Target, a DUF3299 domain-containing protein from Aliidiomarina: MIFQRSLVGLALLVFAGLQPLYADEKVYSIEWEDLMPAHILQMLDDIPMVEHDYSEDATDPFTDDWEDPYADAWNEILTSTEVVDAYENNIIRLPGFVVPLDVDDDQRVLSFFIVPYFGACIHVPPPPPNQLIYVADVDNAPPLRVESMYTAFWFTGRLKISEKQHDMGHAAYSMELLEMEKYQF
Starting binder, a nanobody of 125 residues: QVQLVESGGGSVQAGGSLRLSCAASGNTSSLLAMGWFRQGPGKEREGVASIITSTGSTYYTDSVKGRFTISQDNAKNTIYLQMNSLKPEDTAMYFCAGMVVAFSRLLSPRYYYYWGRGTQVTVSS

A model of the two together, with the target as the first chain:
Amino acid sequence: MIFQRSLVGLALLVFAGLQPLYADEKVYSIEWEDLMPAHILQMLDDIPMVEHDYSEDATDPFTDDWEDPYADAWNEILTSTEVVDAYENNIIRLPGFVVPLDVDDDQRVLSFFIVPYFGACIHVPPPPPNQLIYVADVDNAPPLRVESMYTAFWFTGRLKISEKQHDMGHAAYSMELLEMEKYQF
Amino acid sequence: QVQLVESGGGSVQAGGSLRLSCAASGNTSSLLAMGWFRQGPGKEREGVASIITSTGSTYYTDSVKGRFTISQDNAKNTIYLQMNSLKPEDTAMYFCAGMVVAFSRLLSPRYYYYWGRGTQVTVSS
């Protein structure tokens, strides 16, 4: 006598609940450069792109007396934790690679860094802290394994300004991951 | 500190080939990537090809795909650029460069710290 009305209402509610959780929020497609402070970009522009005129002193750059005149600028670029807050708490999308941090006994990745290219943090020094993003929770990732570090992905998630120190690197950003998809280039 | 020394430049007729070499010395373990850049008369310096030293992954600007090949010999700390089917528009000073920070733009000269003095390539019609 009353049961058919309840079933129809339940079906409509289930259908309405299948929409993506972030369907109404803008997703900002960004580049890694967008996460770098303007003064760091300026320092990169100020460093000469040609072998500088060391002609007076550049006969042997490996002598004990040779000093890199740009070493302090590069040290700041490599180590600065200064961030860009323009995208904080916004949903961003950017390409990168997985560097596994916590891995369980079945070789499943539990947390990771997002890095701009393969090999960073593994075979070479880590990116600067503002070019490194920590992901603590993989609930919205595909099943990631250690070998996933060889695959480029698009990462979509909510950007946070939050530092994570690890033996593999120091991230100045974190992401609440919403989606990952394989990158085709 | 790293020093980069280019060689193999010269003059060649259109359709010809040249092979550039770049020898790296010093603290070469700091190099994440190496690349070839070129600057033609009145033009901005542009990326030609780059290679990630640890993986061997290669990247090319569109105008050289299929004609140029970047390669490395890690035992000699040397990269090469094999340039085939050369065109007059390939005429430029070619520079070797080294990247020490893990940036995503591997063909942008902005992110390369170490630079060689360059080697001239001239392609006559």

Every structure and every outcome below is a computer prediction, taken from how a model rates the interface; none of it is measured. Binder residues are numbered sequentially along the chain shown.

The site on the target mixes three kinds of surface. There is a greasy, aromatic area that includes M36, L44, W74, L78, Y117, V124 and P128. There are acidic residues, notably E33, D45 and D68. And there is a loop around M49, V50 and E51. In the starting model, the binder's CDR3 covers much of this. F103 lies against M36 and L44, R105 and R110 form salt bridges with E33, and R110 also pairs with D45. L32 in CDR1 and I52 in CDR2 reach Y117, while framework residues W115 and R117 meet the M49 to E51 loop.

Each variant below is compared with the running best, which at first is the starting binder.

## L to M at position 32

Problem: Position 32 sits in CDR1. What happens when its leucine becomes methionine, another nonpolar side chain but a more flexible one?

Solution: The variant comes out behind in the prediction, and L32 stays. In the running best, L32 rests against the target's Y117 and V124. The model does not place M32 with any certainty, so its contacts cannot be compared. Perhaps the floppier chain is harder to hold in one position, but that is only an inference.

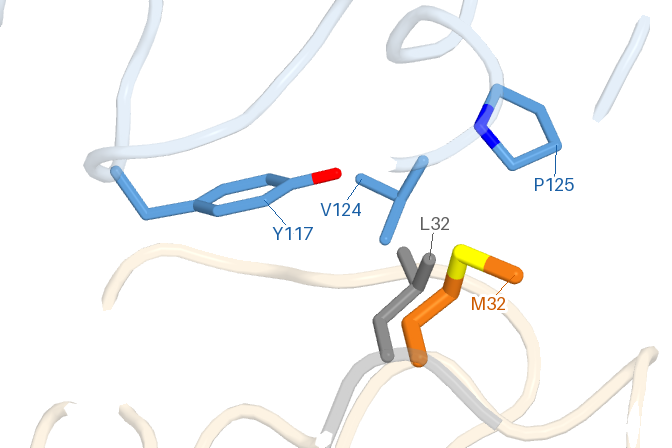
Binder position 32, L to M, near target residues Y117, V124 and P125; the old side chain is gray, the new one orange and the target's residues blue. These views use one predicted model apiece and draw its polar contacts as dashes; the description keeps to bonds found in a majority of the models.

## Y to F at position 113

Problem: Position 113 is late in CDR3. Can its tyrosine give up the hydroxyl and become phenylalanine?

Solution: Predicted affinity decreases, so Y113 is kept. The tyrosine hydrogen-bonds to the target's D68 and lies against W74. F113 has no settled position in the model. Phenylalanine is still aromatic, but its side chain cannot hydrogen-bond to D68, which probably counts against it beside an acid.

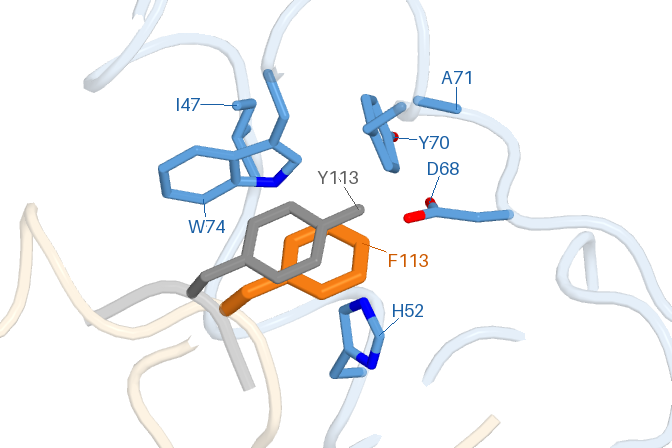
Binder position 113, Y to F, with target residues I47, H52, D68, Y70, A71 and W74.

## S to Y at position 54, with F to Y at position 103

Problem: Two tyrosines arrive together, one in CDR2 at position 54 and one in CDR3 at position 103. How does the pair fare?

Solution: The pair underperforms in silico, and the running best is unchanged. S54 only grazes the target's G119 and H123, while F103 sits against nonpolar M36 and L44. Neither new tyrosine is placed reliably. A hydroxyl added among greasy neighbors may be unwelcome at 103, but with two substitutions made at once, the blame cannot be divided.

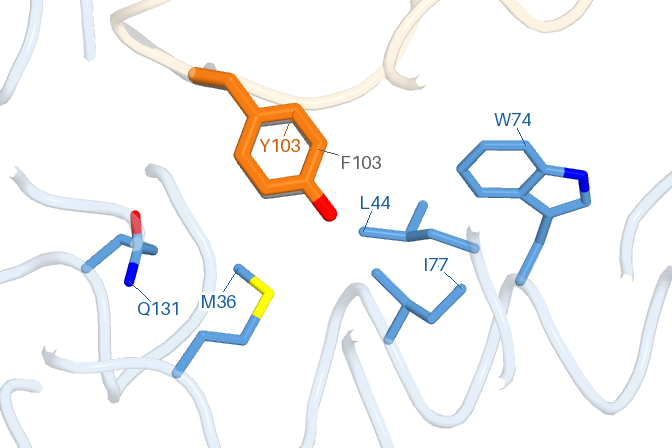
Binder position 103, F to Y, with target residues M36, L44, W74, I77 and Q131.

## I to Q at position 52, with S to R at position 54

Problem: Both substitutions fall in CDR2. One swaps a nonpolar side chain for a polar one, and the other swaps a small side chain for a long, positively charged one. Is this a better CDR2?

Solution: The predicted effect is positive, and both substitutions are carried forward. Q52 keeps the contact I52 had with the target's Y117, and its side chain adds a hydrogen bond to the backbone of F118. R54 reaches V124, where S54 made only marginal contact. Elsewhere, F103 gains P128, S104 gains P116 and Y114 gains H52. The longer side chain at 54 plausibly helps by covering more of the target, but the pair does not show which substitution matters.

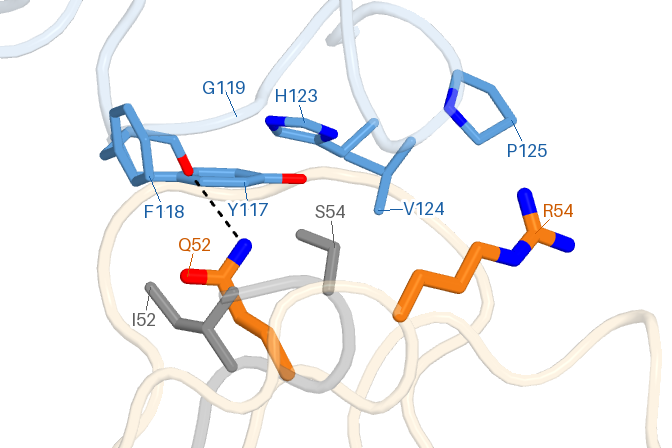
Binder positions 52, I to Q, and 54, S to R, with target residues Y117, F118, G119, H123, V124 and P125.

## A to L at position 102, with S to A at position 104

Problem: In CDR3, position 102 gains a larger nonpolar side chain while position 104 loses its hydroxyl. Does the trade pay?

Solution: The variant outperforms the running best in silico and replaces it. A102 touches the target's Y117 and P127; L102 touches Y117 and V124. A104 keeps the contact with W32 but gives up P116.

The surroundings shift too. Y113 gains a backbone-to-backbone hydrogen bond with V50 and side contact with it, and Y114 also meets V50. Against that, Q1 loses Y54, R45 loses its hydrogen bond to the backbone of M49, and Q52 loses Y117. Leucine's larger nonpolar surface suits Y117 and V124, a likely part of the gain, though the two substitutions are not separated.

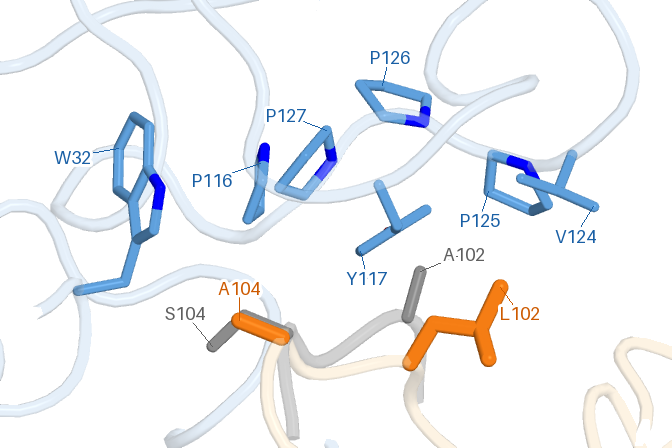
Binder positions 102, A to L, and 104, S to A, with target residues W32, P116, Y117, V124, P125, P126 and P127.

## Y to F at position 111

Problem: Position 111 is another CDR3 tyrosine. Does it need its hydroxyl?

Solution: The variant comes out behind, and Y111 remains. The tyrosine hydrogen-bonds to the target's E33 and lies against L44. F111 still touches both residues, and R105 gains contact with E33, but the hydrogen bond is gone. Losing a polar partner for a charged glutamate is the likely cost.

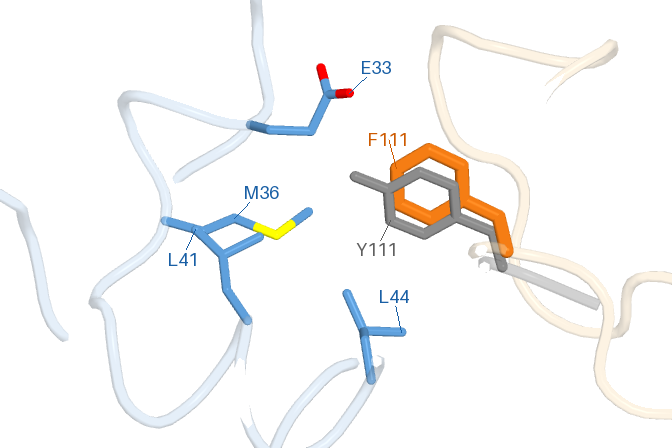
Binder position 111, Y to F, with target residues E33, M36, L41 and L44.

## R to Y at position 54

Problem: The running best now carries R54 in CDR2. Would an aromatic side chain serve better there?

Solution: Predicted affinity decreases sharply, and R54 stays. Yet both side chains touch the target's V124, so the local contact does not explain the drop. Other parts of the interface move in both directions. F103 gains P128, R110 gains L44 and Y114 gains H52, while Q52 loses its hydrogen bond to the backbone of F118 and Y113 loses both its backbone hydrogen bond and its packing with V50. Those losses may contribute, but the contacts leave the size of the effect open.

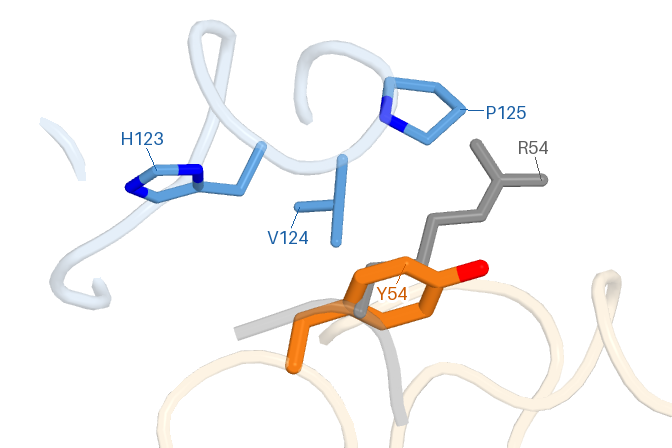
Binder position 54, R to Y, with target residues H123, V124 and P125.

## Y to L at position 113

Problem: Position 113 returns, this time with leucine. Is a nonpolar side chain without a ring enough?

Solution: The variant underperforms by a wide margin in silico, so Y113 is retained. In the running best, Y113 touches the target's I47, V50, D68, Y70 and W74, and hydrogen-bonds to D68. L113 keeps V50, W74 and the backbone hydrogen bond with V50, but loses the rest. Leucine offers neither an aromatic ring nor a polar group for D68, which fits the result.

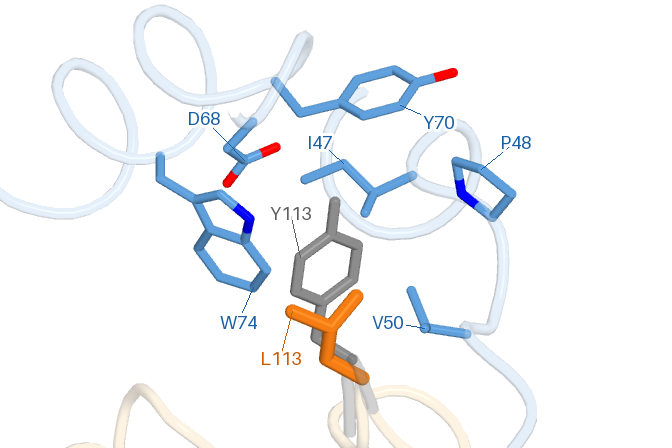
Binder position 113, Y to L, with target residues I47, P48, V50, D68, Y70 and W74.

## L to F at position 102

Problem: If a larger nonpolar side chain at position 102 is part of the running best, what does a larger aromatic one do?

Solution: The predicted effect is strongly negative, and L102 is kept. L102 lies against the target's Y117 and V124, while F102 finds no dependable placement. The bulkier ring may simply not fit, though without a clear position this stays a guess.

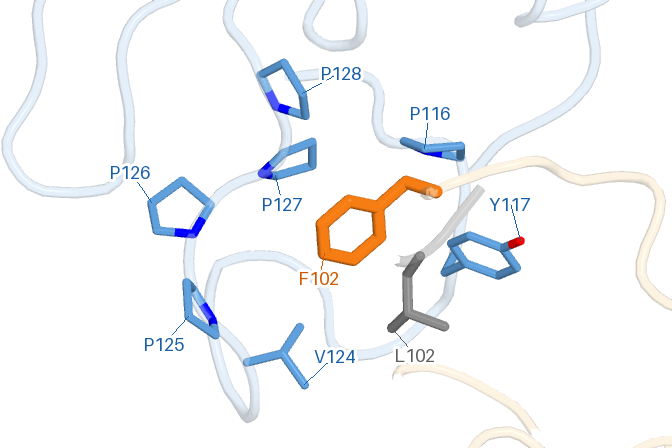
Binder position 102, L to F, with target residues P116, Y117, V124, P125, P126, P127 and P128.

## Q to I at position 52

Problem: Position 52 goes back to the isoleucine of the starting binder, now with R54, L102 and A104 around it. Is the glutamine worth keeping?

Solution: Predicted affinity increases without it, and I52 is carried forward. Q52's side chain hydrogen-bonds to the backbone of the target's F118; I52 gives that up and lies against Y117 instead. Q3 also gains F62, and both V101 and F103 gain P128. A nonpolar side chain beside an aromatic residue seems the better match in this setting, and here a single substitution earns the result.

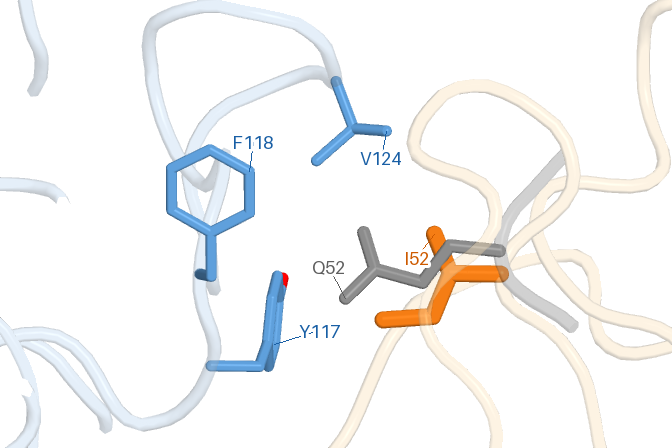
Binder position 52, Q to I, with target residues Y117, F118 and V124.

## L to M at position 102, with R to H at position 105

Problem: Two CDR3 positions change together. Can methionine stand in for leucine, and histidine for arginine?

Solution: The pair comes out behind in the prediction, and the running best holds. M102 keeps the target's Y117 and V124. R105 forms salt bridges with E31 and E33; H105 keeps only a hydrogen bond to E31 and contacts with W32 and E33. A104 gains P116, and Q3 loses F62. Histidine is usually a weaker positive charge than arginine, so the lost salt bridges are a reasonable suspect, but the pair does not prove it.

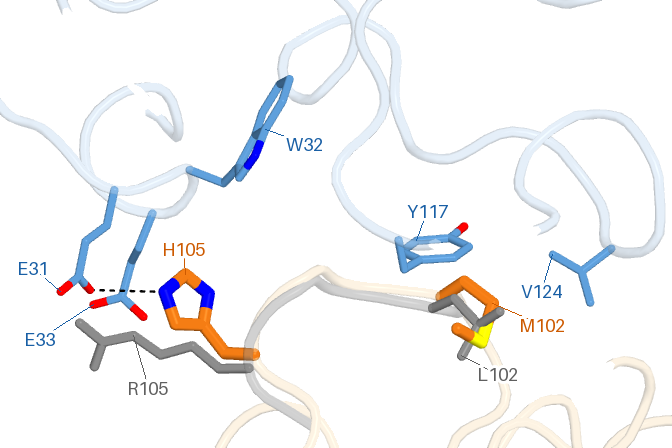
Binder positions 102, L to M, and 105, R to H, with target residues E31, W32, E33, Y117 and V124.

## V to T at position 100

Problem: Position 100 opens the contacting stretch of CDR3. Does it matter if valine becomes the similarly sized but more polar threonine?

Solution: The prediction is essentially level, and V100 stays in the running best. V100 touches the target's W74, whereas T100 makes no lasting contact, and V101 loses P128. Since losing these contacts changes so little, they probably contribute little.

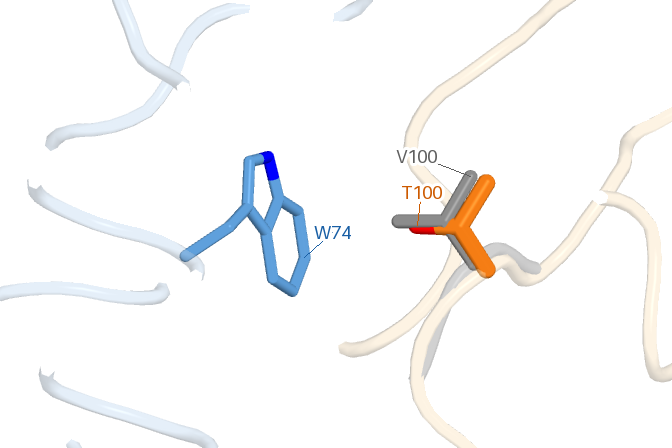
Binder position 100, V to T, with target residue W74.

## Y to R at position 113

Problem: D68 on the target is acidic. Would a positive charge at position 113 beat the tyrosine?

Solution: The variant underperforms in silico, and Y113 stays. R113 does form a salt bridge with D68, and it keeps W74 and the backbone hydrogen bond with V50. It loses side contact with I47, V50 and Y70. Away from the site, A104 gains P116 and Q3 loses F62. The charge apparently does not make up for the lost aromatic ring.

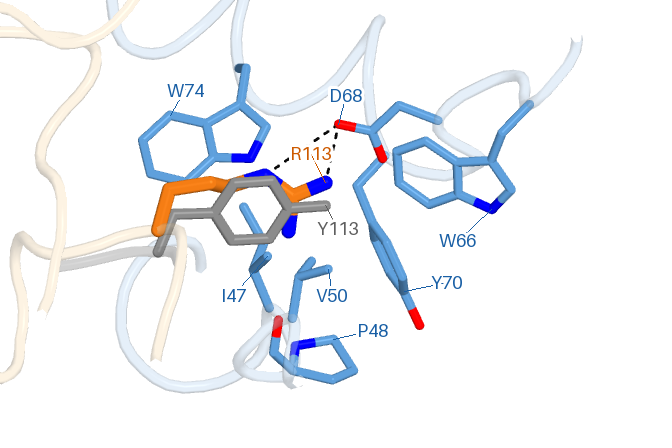
Binder position 113, Y to R, with target residues I47, P48, V50, W66, D68, Y70 and W74.

## A to S at position 104, with Y to R at position 113

Problem: Does R113 fare any differently when position 104 goes back to serine?

Solution: The pair falls far behind, and neither substitution is kept. S104 touches the target's W32 and P116, one more residue than A104. R113 again pairs with D68 and meets W74, but lacks I47, V50 and Y70. Q3 loses F62 and V100 loses W74. R113 alone also comes out behind, though less severely, so S104 brings no visible rescue; the contacts do not say why the pair does worse.

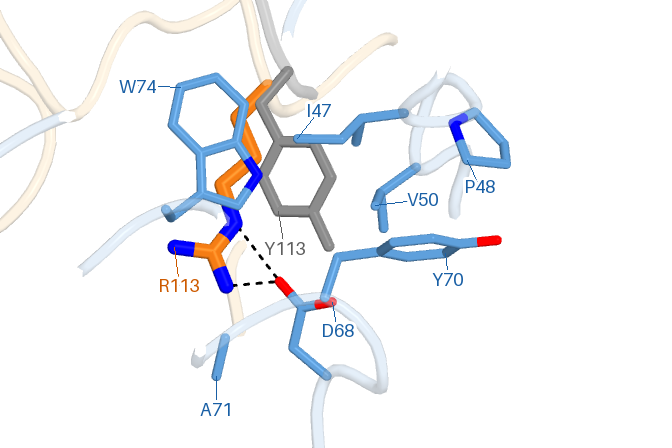
Binder position 113, Y to R, in the variant that also has A to S at position 104, with target residues I47, P48, V50, D68, Y70, A71 and W74.

## Y to H at position 111

Problem: Histidine also has a ring and can hydrogen-bond. Can it replace the tyrosine at position 111?

Solution: Predicted affinity drops heavily, and Y111 is kept. H111 retains the hydrogen bond to the target's E33 but loses M36 and L44, and F103 loses P128. A smaller, more polar ring probably suits those nonpolar neighbors poorly, so the hydrogen bond alone does not seem to be enough.

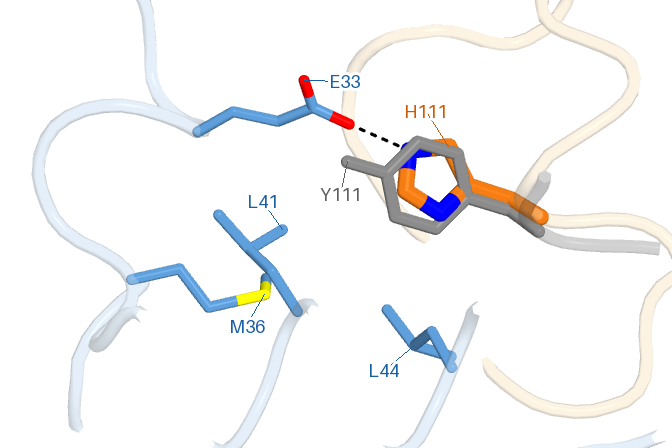
Binder position 111, Y to H, with target residues E33, M36, L41 and L44.

## The final design

The overall best differs from the starting binder by three substitutions: S to R at position 54, A to L at 102 and S to A at 104. It comes out far ahead of the start in the prediction.

Final binder: QVQLVESGGGSVQAGGSLRLSCAASGNTSSLLAMGWFRQGPGKEREGVASIITRTGSTYYTDSVKGRFTISQDNAKNTIYLQMNSLKPEDTAMYFCAGMVVLFARLLSPRYYYYWGRGTQVTVSS

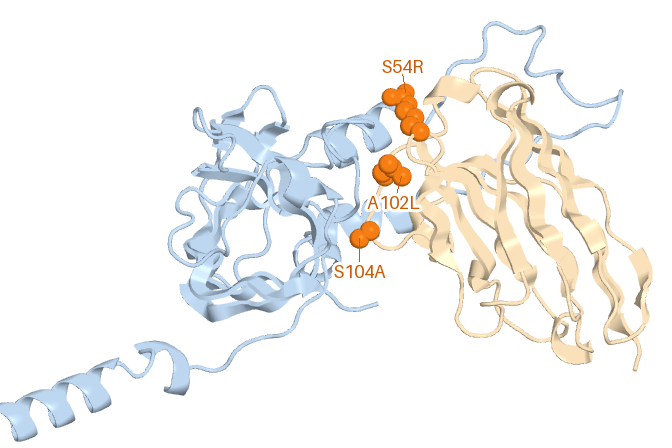
The whole final complex, with the target in pale blue, the binder in pale orange and the side chains that differ from the start as orange spheres.

## What this target wants from a binder

The predictions favor a CDR3 that combines aromatic, nonpolar and positively charged side chains. At 113, tyrosine is the clearest preference: phenylalanine, leucine and arginine all come out behind. It pairs a ring, set among I47, Y70 and W74, with a hydrogen bond to D68. Tyrosine is also favored at 111, where phenylalanine loses the hydrogen bond to E33 and histidine loses M36 and L44.

Near Y117 and V124, a mid-sized nonpolar side chain looks best. Leucine is favored at 102, with phenylalanine far behind; methionine also trails, but only in a pair. Leucine beats methionine at 32, and isoleucine beats glutamine at 52 in the later background.

Arginine at 54 is strongly preferred to tyrosine, for reasons the contacts leave unclear. Arginines at 105 and 110 answer the acids E31, E33 and D45; histidine at 105 is tested only in a pair, and 110 not at all. F103 fills a nonpolar area, and its one replacement is also part of a pair. Alanine at 104 belongs to the best design, but its own share is unproven. Position 100 appears tolerant.

What to avoid, on these predictions, is trading a tyrosine that does two jobs for a side chain that does only one, or adding aromatic bulk at 54 or 102.